Researcher: An aspartate on a helix of 7,8-dihydroneopterin aldolase from Bacteroidota pairs with two basic side chains of our starting nanobody.

The target is: MAIIALEGIRLYGYHGFYPEEETLGREFIVDVQVVADIEDAAEEDELSSSVNYETLYHICHAEFREPARLLETVAQRILDRIDRQFDNVQGAKVKVRKMNPPLAGPVDEASVEVSSGSLGFSVGDLVRILTGG

The nanobody starts as: QVQLVESGGGLVQAGGSLRLSCTASGRTRFIVAMAWFRQAPGKERDRVSAIPIYGDSTWYHDSVKGRFTISRDNAKNTVYLQMNSLKPEDTAVYYCAAAKYYSSSGGIPYDYWGQGTQVTVSS

Structure prediction before any mutation:
Amino acid sequence: MAIIALEGIRLYGYHGFYPEEETLGREFIVDVQVVADIEDAAEEDELSSSVNYETLYHICHAEFREPARLLETVAQRILDRIDRQFDNVQGAKVKVRKMNPPLAGPVDEASVEVSSGSLGFSVGDLVRILTGG
Amino acid sequence: QVQLVESGGGLVQAGGSLRLSCTASGRTRFIVAMAWFRQAPGKERDRVSAIPIYGDSTWYHDSVKGRFTISRDNAKNTVYLQMNSLKPEDTAVYYCAAAKYYSSSGGIPYDYWGQGTQVTVSS
Repeated sequence: MAIIALEGIRLYGYHGFYPEEETLGREFIVDVQVVADIEDAAEEDELSSSVNYETLYHICHAEFREPARLLETVAQRILDRIDRQFDNVQGAKVKVRKMNPPLAGPVDEASVEVSSGSLGFSVGDLVRILTGG
Repeated sequence: QVQLVESGGGLVQAGGSLRLSCTASGRTRFIVAMAWFRQAPGKERDRVSAIPIYGDSTWYHDSVKGRFTISRDNAKNTVYLQMNSLKPEDTAVYYCAAAKYYSSSGGIPYDYWGQGTQVTVSS
């Protein structure tokens, strides 16, 4: 098993709760990690047996096109497509960073992190499981 | 995409035991947690117990601690609820639920639900 990551994917998008955000885009940064079984790819030196990071980029870019009101929604779309498209991926984690969010004061970014499968673990998630969320 | 099937419900006398099973099928690799909920007539659905698929922490409602034990068999995609020392107030429909996501901004959305299995505890 290996962790394959693309970090710092710069995407222009129209996500946000406010209606103006659907027409006034902004920069987002997406980070994605997957846990994959790549033993056959490494032994055979074959890209087709691994998680192709070019395909992973394409998934993030494609799922980013449709505007969503919540950052969690686009992150979940990316995770769901990873689940559907790779049969050797056991878990994934997606962080969506909204640059210069529309808040009362200056803030560099707002972000959501969503995880599934074998990467579906954090201290915050354990607290929610333990306290009934 | 994920189907949950419960089994093991039934009628039992107070002080008795039942074991519930819930098997997940479909695209199950991204499941992060499974839980048992119960709903008595006229009451809201309450979480009884929860177990992560990865890791070893479990959660129990105070009303069942020491009597109920949740466990999992990942090879079978199955979660069990061993219910001992049953009381009439445990009478409810028991539902299996699963979540595919943890989120830093929100709770755990149990988006997948079984049909439920009736547990009736008689005096």

Modeller: That aspartate is target D83. Numbering is sequential along each chain, and edits are always to the binder. Every structure and outcome here is computed, with no experimental check.

Researcher: What about A50->Q with S105->E? In CDR2, A50 grazes target I129; in CDR3, S105 hydrogen-bonds to target E72.

Modeller: The pair is predicted to be tolerated, so the starting design remains the current lead. Q50 finds no lasting partner, while E105 trades the hydrogen bond for packing on target V112, perhaps an even exchange.

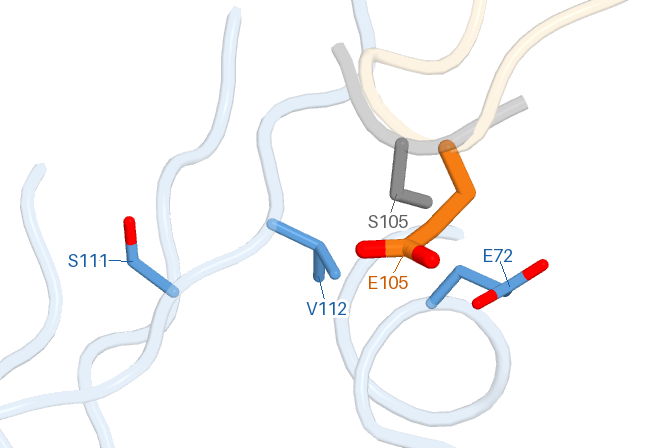
S105->E near target E72 and V112, with the old side chain gray, the new orange and the target blue. These views use one predicted model apiece and draw its polar contacts as dashes; the text goes by what most predictions agree on, which may be fewer bonds.

Researcher: And G106->Q, where the CDR3 glycine brushes target R128?

Modeller: It comes out level and is not kept. Q106 only skims target L70 and E72, though binder Y101 gains a hydrogen bond to target D80.

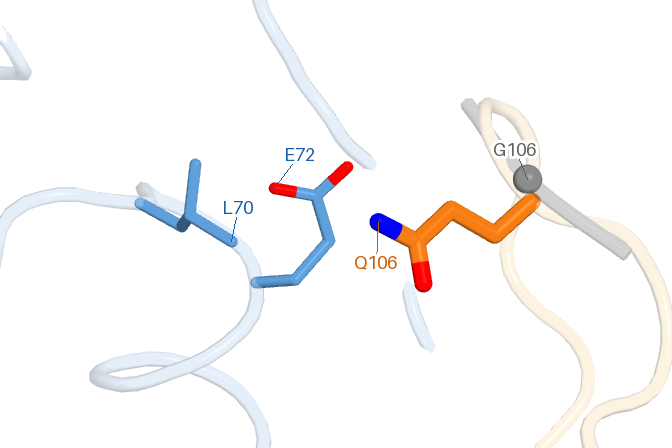
G106->Q beside target L70 and E72.

Researcher: What of F30->Y with Y102->F? In CDR1, F30 nestles among target I82, V89 and A92. In CDR3, Y102 pairs backbones with target S115 and touches F121, D125 and I129.

Modeller: This candidate falls far behind in the prediction, with no reliable placement. An added hydroxyl may suit F30's largely nonpolar pocket poorly, but neither edit is isolated.

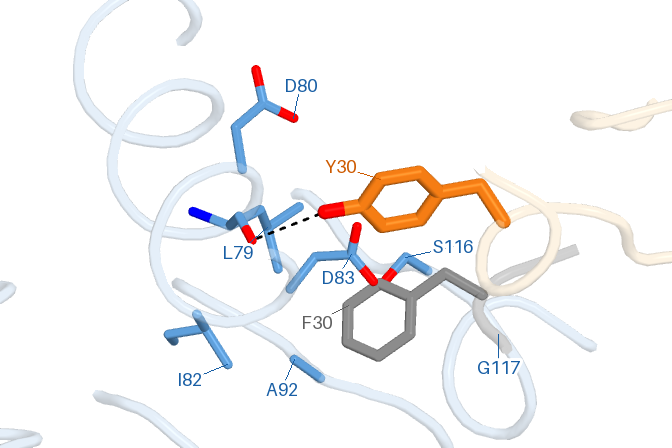
F30->Y among target L79, I82, D83 and A92.

Researcher: How does Y54->W fare? This CDR2 tyrosine rests on target G117 and S118.

Modeller: The modelled interface is about as good, and the tyrosine stays. W54 still touches target S118, and binder P52 picks up target L126 and L130, without net benefit.

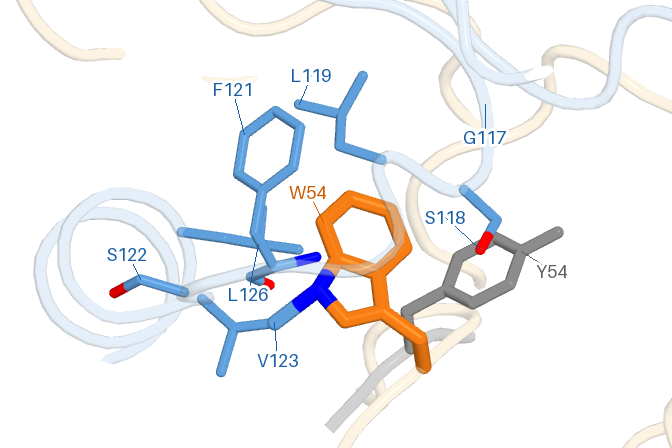
Y54->W by target G117, S118 and L119.

Researcher: Take V32->D, Y54->R and Y101->I together. CDR1's V32 touches target S116, Y54 the adjoining loop, and CDR3's Y101 target Q76, L79 and V114.

Modeller: They are predicted to be severely damaging, and the pose becomes uncertain. Burying a charge at 32 or losing either aromatic ring could be responsible.

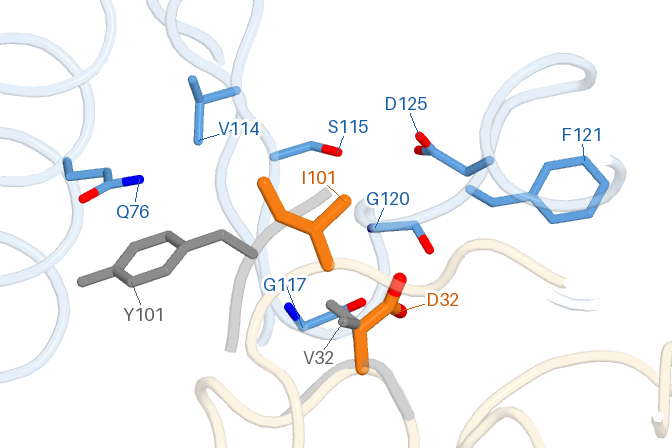
Y101->I and V32->D laid onto the earlier pose, near target Q76, V114 and F121.

Researcher: What about Y101->H with S104->P? Y101 lies against target Q76, L79 and V114, and S104 hydrogen-bonds to the backbone of target E113.

Modeller: The candidate is far inferior by the score, with no trustworthy contacts to read. Proline lacks an amide hydrogen and might disrupt strand pairing, while histidine offers less nonpolar surface.

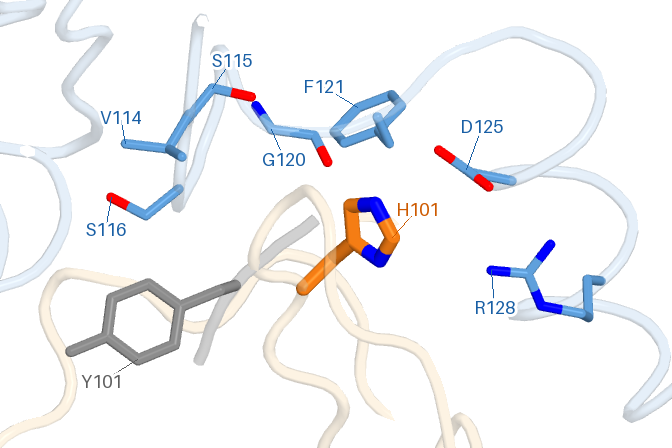
Y101->H with target V114, S115 and S116.

Researcher: And Y102->H, S103->T and S104->I? These positions hydrogen-bond through their backbones to target S115, R128 and E113, respectively.

Modeller: The modelled interface deteriorates sharply, leaving no dependable pose. Changing three neighbours may reshape the stretch of CDR3 that follows the target strand.

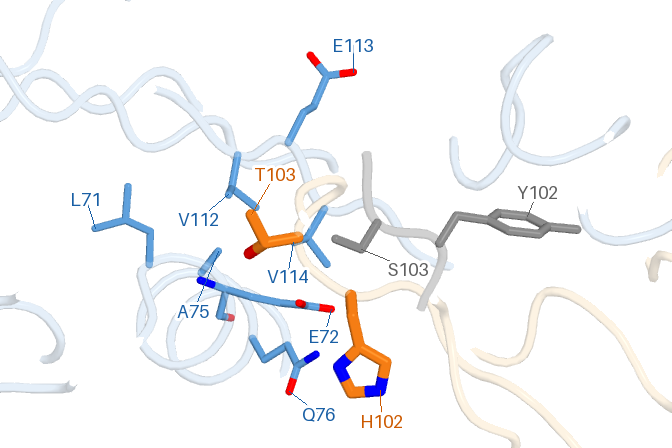
Y102->H and S103->T laid onto the earlier pose, near target E72, E113 and V114.

Researcher: Consider V32->I with S104->N. The valine touches target S116, and the serine bonds to target E113.

Modeller: This comes out ahead in the prediction and becomes the current lead. I32 keeps target S116 and reaches G117, F121 and I129, while N104 merely grazes target E113 and R128. Binder Y102 also gains a hydrogen bond to target D125. Fuller nonpolar packing is a plausible reason, though the edits cannot be credited separately.

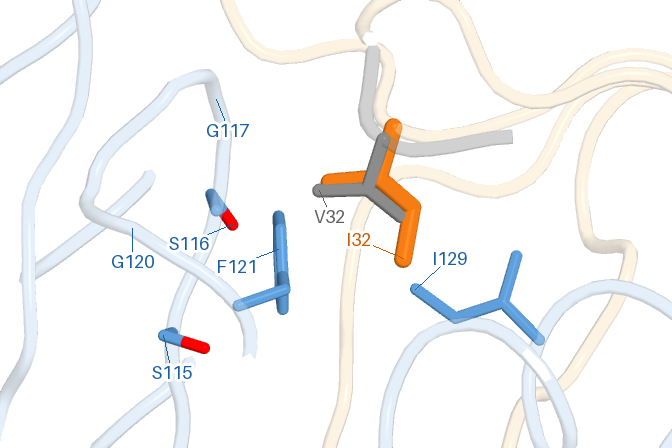
V32->I among target S116, G117, F121 and I129.

Researcher: What does Y110->M do? This CDR3 tyrosine lightly touches target I129.

Modeller: It is predicted to be tolerated but is not carried forward. M110 makes the same glancing contact, and gains and losses elsewhere appear to cancel.

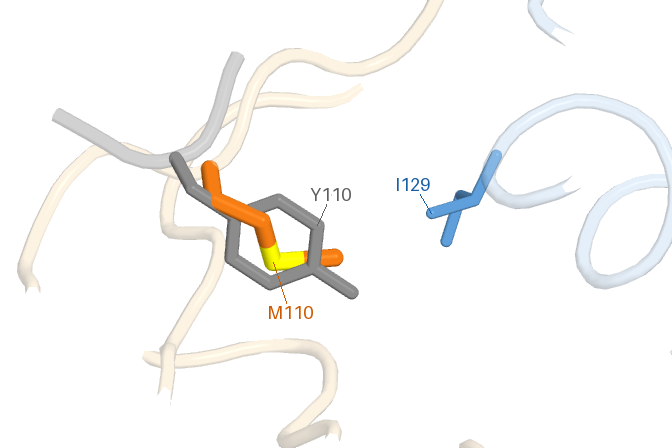
Y110->M beside target I129.

Researcher: And P52->R, where the CDR2 proline leans on target L130?

Modeller: The modelled interface improves, making this the current lead. R52 lies against target F121 and hydrogen-bonds to its backbone. Arginine's reach and donor groups, which proline lacks, probably help.

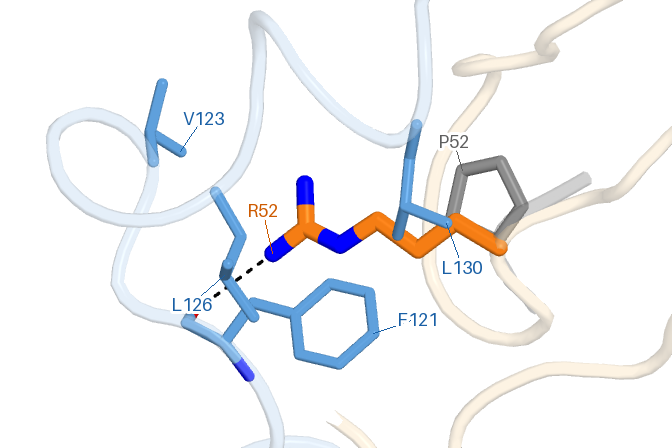
P52->R near target F121, L126 and L130.

Researcher: How about F30->L, Y54->K and Y101->R? F30 fills the pocket by target I82, Y54 covers target G117 and S118, and Y101 now bonds to target D80 besides packing.

Modeller: That is predicted to be highly damaging, with no convincing docked arrangement. Removing three rings probably sacrifices too much packing, but their shares are unknown.

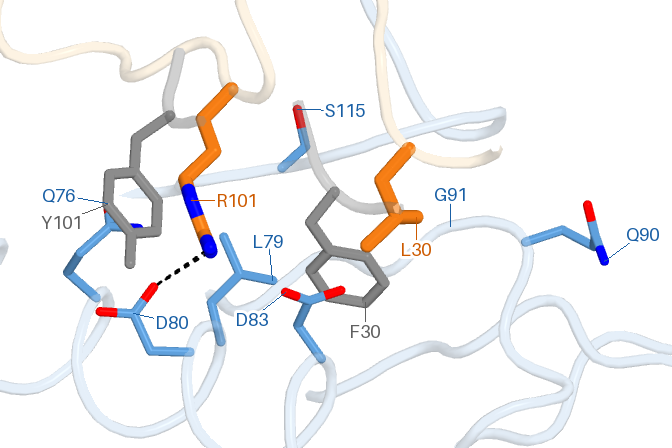
F30->L and Y101->R with target Q76, L79, D80 and D83.

Researcher: What of R27->I, R29->K and Y102->L? In CDR1, R27 rests on target D83 and R84, and R29 forms a salt bridge with D83. Y102 pairs with target S115 and touches G120, F121 and D125.

Modeller: The candidate is superior by the score and becomes the current lead. I27 preserves the packing and K29 the salt bridge. L102 retains the backbone pairing and contacts target F121, D125, R128 and I129. Binder F30 gains backbone hydrogen bonds to target D83 and S116, although R52 loses target F121. CDR1 may seat better, and leucine may suit the nonpolar patch, but no edit is isolated.

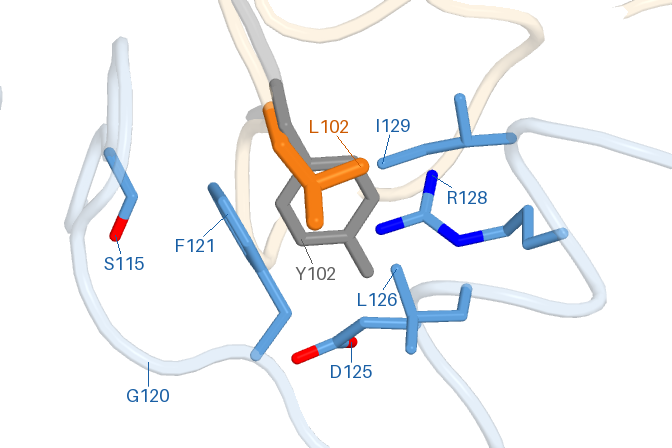
Y102->L among target S115, F121, D125 and I129.

Researcher: Take Y101->F, S103->A and G106->T. Y101 bonds to target D80, S103's backbone bonds to target R128, and G106 brushes that arginine.

Modeller: The modelled interface deteriorates greatly. F101 only skims target Q76, S115 and S116, and neither A103 nor T106 holds a contact. Losing the tyrosine hydroxyl could matter, as could losing glycine's flexibility.

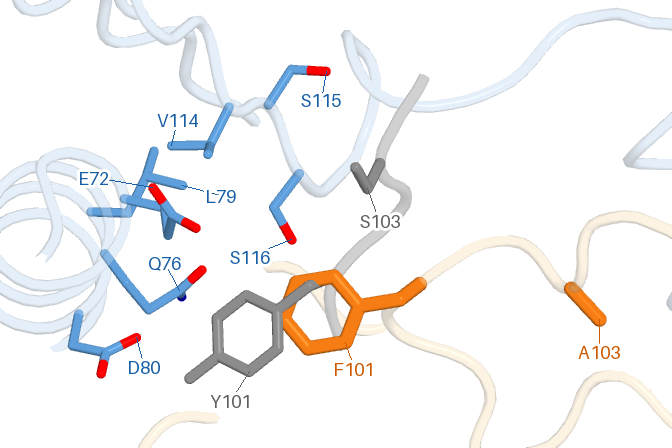
Y101->F and S103->A near target Q76, D80 and V114.

Researcher: And A99->L, S103->K and G107->W in CDR3? A99 grazes target I129, while the other two bond through their backbones to target R128.

Modeller: The prediction is essentially unchanged, so the current lead stands. L99 packs against target I129, and K103 keeps its bond while reaching target E72. W107 gives up its bond and just brushes target G132, and K29 loses its salt bridge, possibly offsetting the gains.

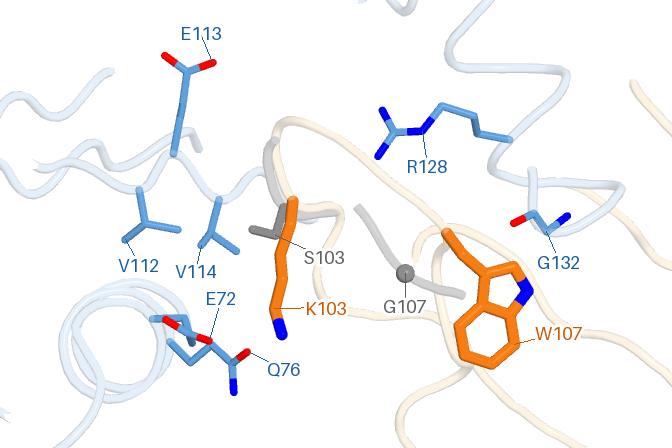
S103->K and G107->W with target E72, R128 and G132.

Researcher: What about R52->L, S105->L and Y112->F? R52 now touches target L126, S105 bonds to target E72, and binder Y112 in CDR3 has no stable partner.

Modeller: It comes out far behind in the prediction. L52 touches target L126 and L130, but L105 and F112 engage nothing consistently, and K29's salt bridge disappears. The contacts do not fully explain the drop, since earlier candidates lose that bridge or the E72 bond without harm.

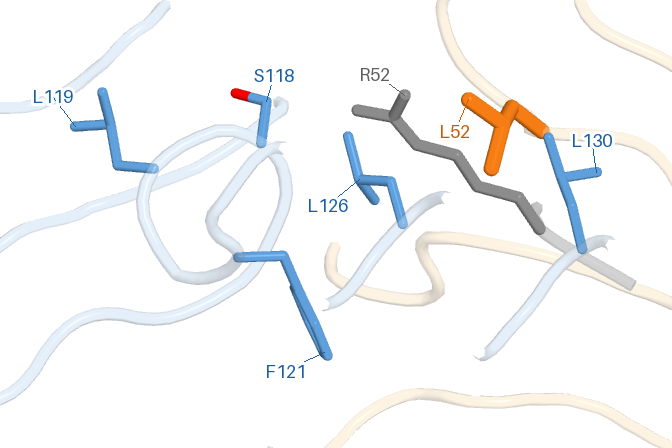
R52->L near target F121, L126 and L130.

Researcher: Which design is best overall?

Modeller: The one carrying R27->I, R29->K, V32->I, P52->R, Y102->L and S104->N. It is far superior to the start by the score, with a confidently predicted interface.

Its sequence is: QVQLVESGGGLVQAGGSLRLSCTASGITKFIIAMAWFRQAPGKERDRVSAIRIYGDSTWYHDSVKGRFTISRDNAKNTVYLQMNSLKPEDTAVYYCAAAKYLSNSGGIPYDYWGQGTQVTVSS

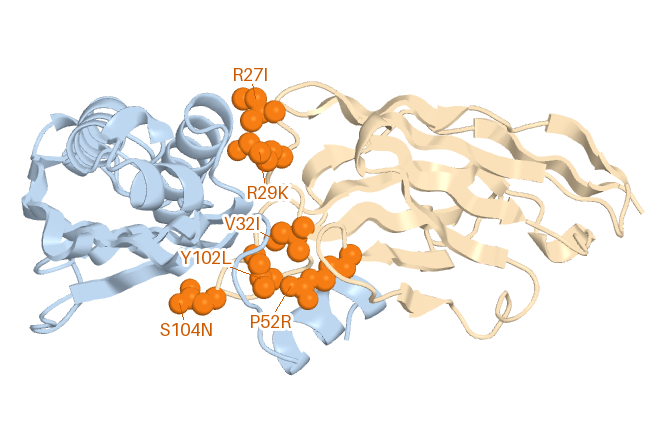
The whole final complex, with the target pale blue, the binder pale orange and side chains that differ from the start as orange spheres.

Researcher: So what does this target want from a binder?

Modeller: The predictions favor phenylalanine at binder position 30, in the pocket lined by target L79, I82, V89 and A92, and tyrosine at 101, packing nearby and bonding to target D80. Basic K29 and K100 complement target D83. The backbones of L102 and, in this design, N104 pair with the target strand at S115 and E113. Aliphatic side chains at 32 and 102 meet target F121, arginine is favored over proline at 52, and binder W59 covers target L130 and T131.

Single edits at 54, 106 and 110 make little difference. The predictions argue against replacing F30 or Y101: every candidate that does so falls far behind, although each carries other edits too. With the same caveat, they discourage aspartate at 32 and proline or isoleucine at 104.